The target was an HTH araC/xylS-type domain-containing protein from an unclassified Siphonobacter: MKPALRGLAFFYGLALLDPLINFLYLSPQDTRFFFTAQLFPIFTCIAALTGHTLTQVHLPAKILPASSVNKEHQDQIQQAIHYQKLYQNPELTLVSLAARLGLSPNVVSRTINTGFGQSFAEYINTHRVEEVKRRLEAGDAERFTLLALALEAGFPSKTTFNRVFKEQTGCTPKMYQKKCHSMIRDDPDL

The starting binder was a 122-residue nanobody (VHH): QVQLQESGGGLVQAGGSLRLSCAASGSISGVAYTGWYRQAPGKEREFVATILSDGETYYADSVKGRFTISRDNAKNTVYLQMNSLKPEDTAVYYCAVVFGYKGYPDRFDEYWGQGTQVTVSS

Residues are numbered sequentially along each chain, without an antibody scheme. The site comprised the target's helical stretch from Leu94 to Leu101, the loop from Gly102 to Ser104, and Pro105 and Asn106 in the next helix. The binder initially met it through Tyr33 in CDR1, Leu52 and Tyr58 in CDR2, framework Phe47, and Val98, Pro105, Asp106 and Phe108 in CDR3. All structures and binding changes were computed, not measured.

## Variant 1

Tyr33→Leu/Glu56→Ser was predicted to favor complex formation and became the current lead. Tyr33 had rested against target Val95 and Ala99, whereas the smaller leucine met Val95 and Pro105 in a shifted pose. Binder Ala32 and Leu52 gained packing on the helix, while CDR3 lost contacts, including a backbone hydrogen bond to target Leu94. Position 56 had no stable contact either way, though its contribution could not be separated.

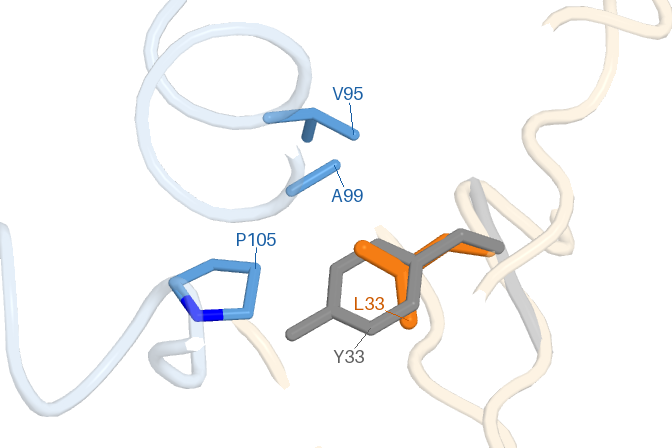
Tyr33→Leu by target Val95, Ala99 and Pro105, with the old binder superposed on the new pose (old side chain gray, new orange, target blue). Throughout, dashed lines are the polar contacts of just the one model drawn; some don't hold up in repeat predictions, and the text doesn't count them.

## Variant 2

Leu33→Lys sharply lowered predicted affinity and was dropped. Leucine had lain against target Val95 and Pro105, but with lysine no reliable pose emerged. This nonpolar patch probably could not compensate for burying a charge.

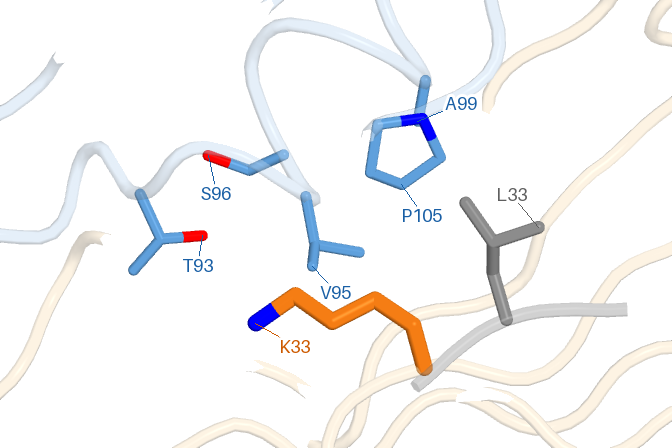
Leu33→Lys near target Val95, Ala99 and Pro105.

## Variant 3

With Ala32→Ser/Phe108→Tyr installed, the nanobody was expected to be an inferior binder, and the lead stood. Ala32 had touched target Val95, while Phe108 had covered target Leu94, Val95 and Pro105. The variant could not be placed with confidence. Each swap added a hydroxyl at a nonpolar contact, so either could have been responsible.

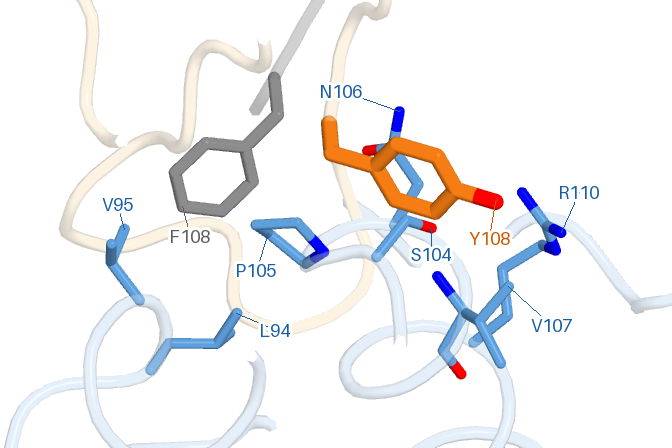
Phe108→Tyr on the earlier pose, beside target Leu94, Val95 and Pro105.

## Variant 4

Thr50→Asp/Phe108→Trp gave a large predicted loss in affinity and was discarded. Thr50 had only grazed target Ala99, and Phe108 had fitted against the hydrophobic patch. With no dependable new pose, a poorly solvated carboxylate and an oversized ring both remained possible causes.

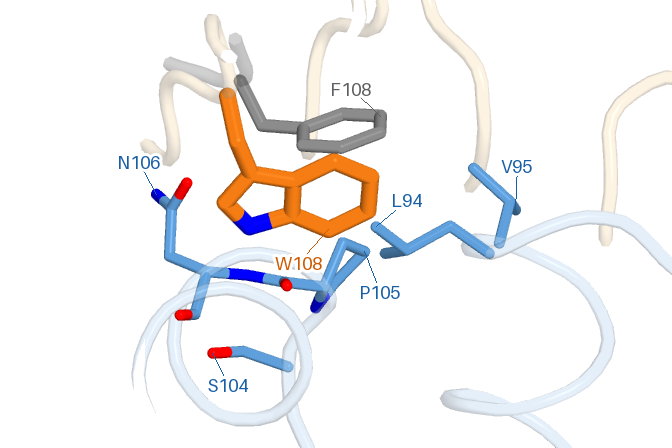
Phe108→Trp on the earlier pose, near target Leu94, Val95 and Pro105.

## Variant 5

The modelled effect of Asp106→Asn/Glu110→Arg was strongly unfavorable, leaving the lead unchanged. Binder Asp106 had made only marginal contacts, but Glu110 had hydrogen-bonded to target Ser104 and Asn106. The variant's placement was uncertain. Replacing an acceptor with a long, positively charged donor may have disrupted those bonds.

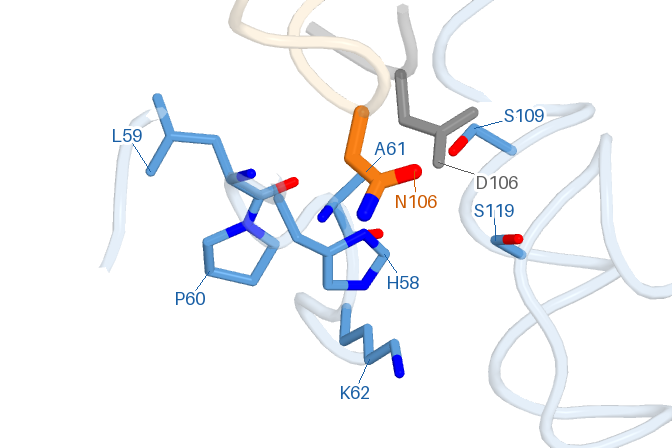
Asp106→Asn on the earlier pose, with target Lys62, Ser109 and Ser119.

## Variant 6

Ala32→Val was computed to favor complex formation and was carried forward. This CDR1 position contacted target Val95 both before and after. The branched side chain presumably buried more nonpolar surface against the same partner.

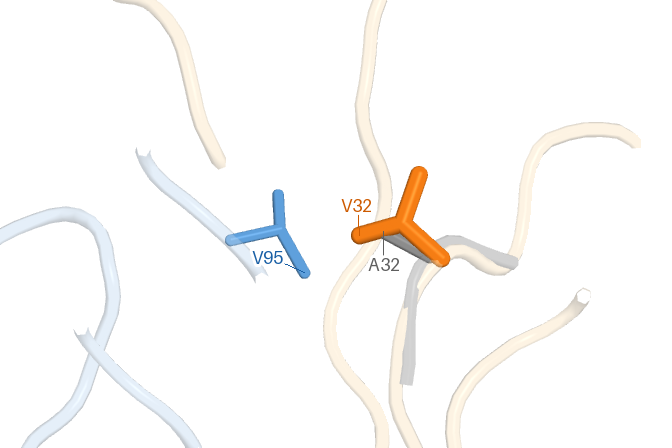
Ala32→Val beside target Val95, with the old binder superposed on the new pose.

## Variant 7

For Leu52→Asn/Phe108→Leu, predicted affinity fell steeply, and neither swap was kept. Leu52 had leaned on target Ser96 and Ala99, and Phe108 on target Leu94, Val95 and Pro105. No convincing pose remained, perhaps because one contact became polar while the other lost its broad aromatic face.

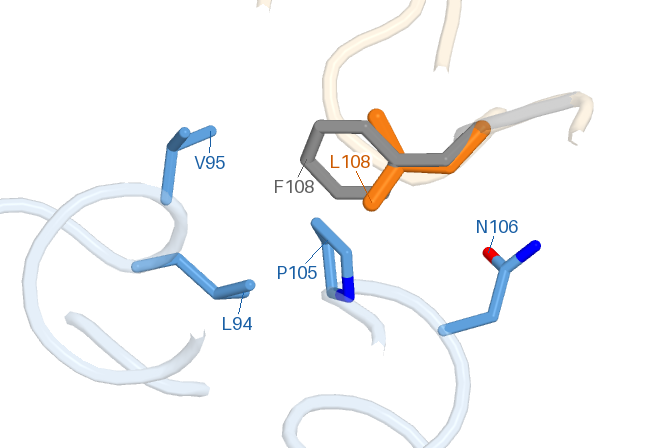
Phe108→Leu on the earlier pose, by target Leu94, Val95 and Pro105.

## Variant 8

With Leu52→Tyr/Asp109→Glu, the nanobody was expected to bind far less well, so the lead was retained. Leu52 had sat against the target helix, whereas Asp109 had merely brushed target Asn106. Tyrosine may have been too bulky, but the lack of a reliable pose left this unresolved.

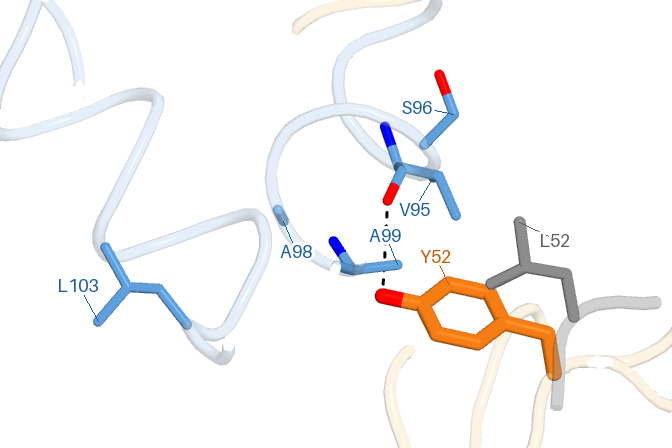
Leu52→Tyr near target Val95, Ser96 and Ala99.

## Variant 9

Binder Pro105→Leu/Glu110→Ser brought a large computed loss in affinity and was set aside. The proline had scarcely reached target Leu94, while Glu110 had bonded to target Ser104 and Asn106. The new complex was poorly defined. Serine may have been too short for those bonds, or removing proline may have loosened CDR3.

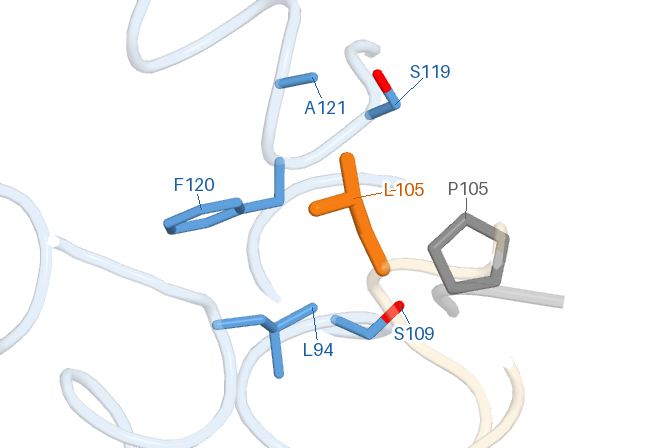
Binder Pro105→Leu on the earlier pose, near target Leu94, Phe120 and Ala121.

## Variant 10

Phe108→Gly/Asp109→Glu had a strongly unfavorable predicted effect and was not adopted. Glycine removed the ring that had covered target Leu94, Val95 and Pro105, and no trustworthy pose was found. That loss was a plausible cause, although the peripheral Asp109→Glu, shared with variant 8, could not be excluded.

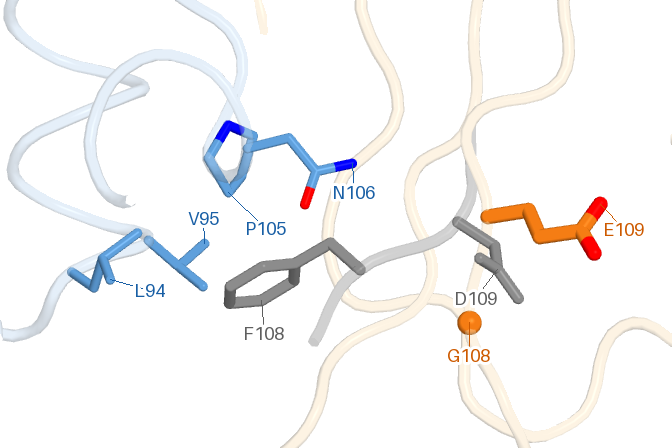
Phe108→Gly/Asp109→Glu on the earlier pose, with target Leu94, Val95, Pro105 and Asn106.

## Variant 11

Tyr58→Phe/Phe108→Leu was predicted to disfavor complex formation strongly, and the lead held. Tyr58, which had lain along target Ala99 and Arg100, lost only its hydroxyl, while position 108 again lost its ring. The binder could not be placed reliably, consistent with a need for phenylalanine at 108 without isolating it.

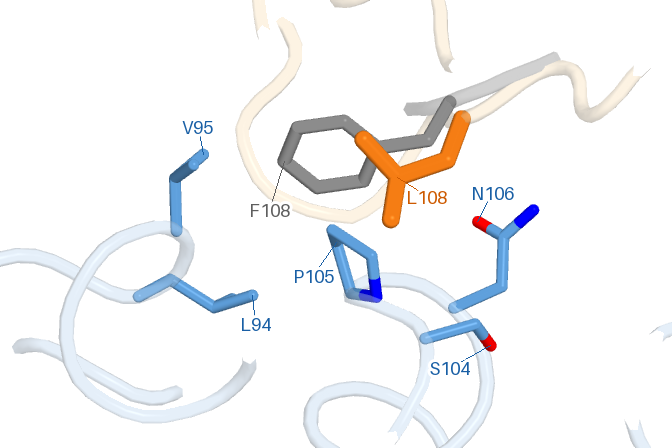
Phe108→Leu on the earlier pose, beside target Leu94, Val95, Pro105 and Asn106.

## Variant 12

Leu33→Val lowered predicted affinity and was rejected. In the current lead, leucine reached target Val95, Ala99 and Pro105, whereas valine only skimmed Val95 and Pro105. The pose moved, and binder Glu110 lost its bond to target Asn106. Valine was apparently too short to fill the space.

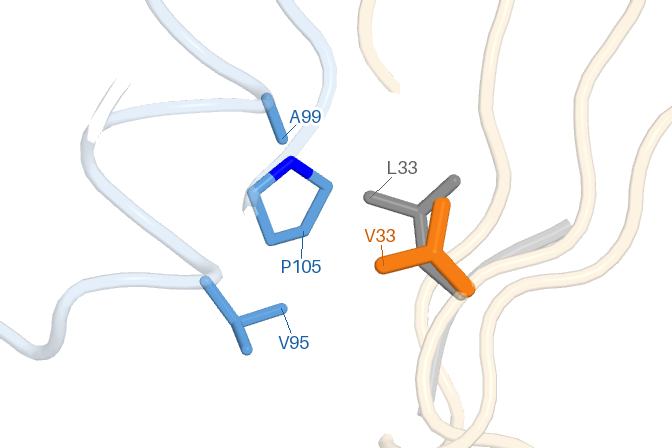
Leu33→Val facing target Val95, Ala99 and Pro105.

## Variant 13

With Phe99→Leu/Glu110→Asp installed, the nanobody was modelled as a superior binder and became the current lead. Binder position 99 had no stable contact in either form. Asp110 kept the hydrogen bond to target Ser104, though not to Asn106. Binder Tyr37 and Thr50 gained bonds to the backbone of target Gly102 and Ala99, respectively, and Phe47 reached target Leu101, while Leu33 lost target Val95. These gains may have outweighed the losses, but neither swap could be credited alone.

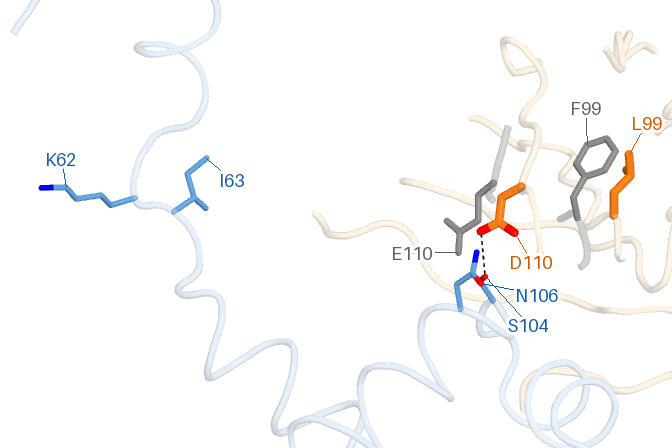
Phe99→Leu/Glu110→Asp with target Lys62, Ile63, Ser104 and Asn106.

## Variant 14

Leu52→Ile/Gly100→Asp yielded a predicted gain in affinity, and both swaps were kept. Isoleucine retained target Val95 and Ser96 but gave up Ala99, and binder position 100 still lacked a persistent contact. Leu33 regained target Val95, and Phe108 added packing against target Asn106. A closer overall fit was plausible, though the contacts did not reveal which swap produced it.

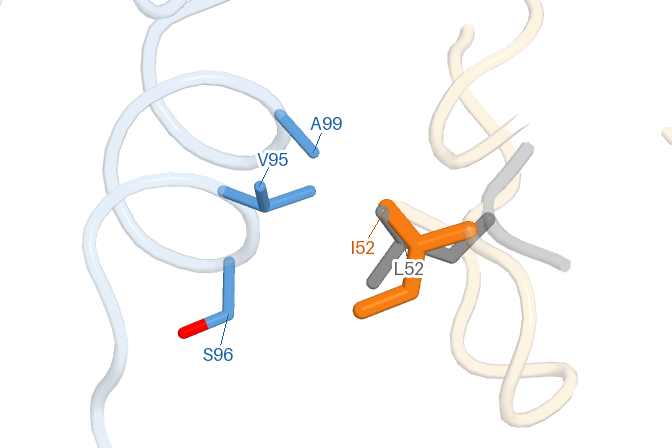
Leu52→Ile beside target Val95, Ser96 and Ala99.

## Variant 15

The computed effect of Leu33→Phe/Asp106→Pro was strongly unfavorable, and the lead stayed. In a shifted pose, position 33 kept target Ala98 and Ala99 but exchanged Val95 for Pro105. Binder position 106 lost its faint contacts with target Leu94 and Asn106. The ring may have displaced the binder, or proline may have distorted CDR3.

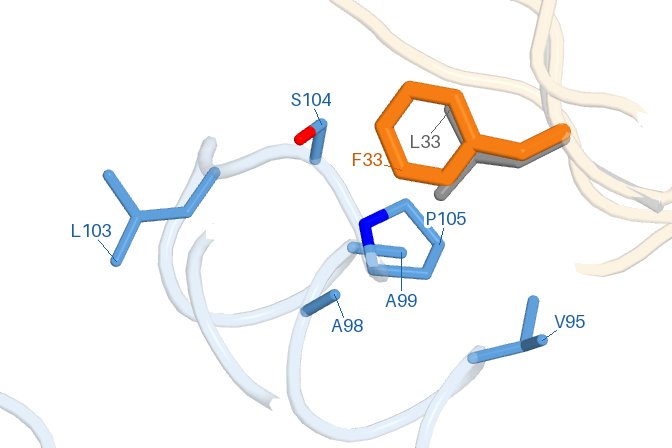
Leu33→Phe near target Val95, Ala98, Ala99 and Pro105, with the old binder superposed on the new pose.

## The resulting design

The best design was variant 14, predicted to bind far better than the start. It carried Ala32→Val/Tyr33→Leu/Leu52→Ile/Glu56→Ser/Phe99→Leu/Gly100→Asp/Glu110→Asp, and its interface was modelled with confidence.

Its sequence was: QVQLQESGGGLVQAGGSLRLSCAASGSISGVVLTGWYRQAPGKEREFVATIISDGSTYYADSVKGRFTISRDNAKNTVYLQMNSLKPEDTAVYYCAVVLDYKGYPDRFDDYWGQGTQVTVSS

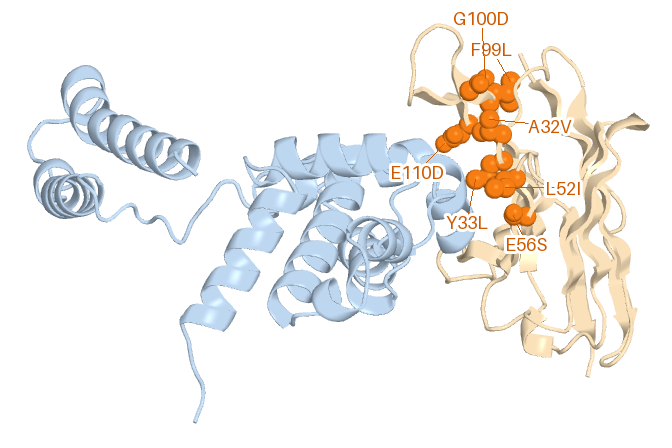
The final complex, with the target pale blue, the binder pale orange and side chains differing from the start as orange spheres.

The predictions favored closely sized aliphatic side chains around target Val95: valine at binder position 32, leucine at 33, and isoleucine or leucine at 52. Phe108 covered target Leu94, Val95 and Pro105, and every variant replacing it fared worse, although each carried a second swap. Around this core, binder Phe47 and Tyr58 supplied aromatic packing, Tyr37 and Thr50 bonded to the target backbone, and an acidic residue at 110 engaged target Ser104.

The predictions most directly disfavored a positive charge or a shorter side chain at binder position 33. Paired swaps also argued, less decisively, against aromatic bulk at 33 or 52, polar replacements at 32 or 52, a charge at 50, and losing the carboxylate at 110.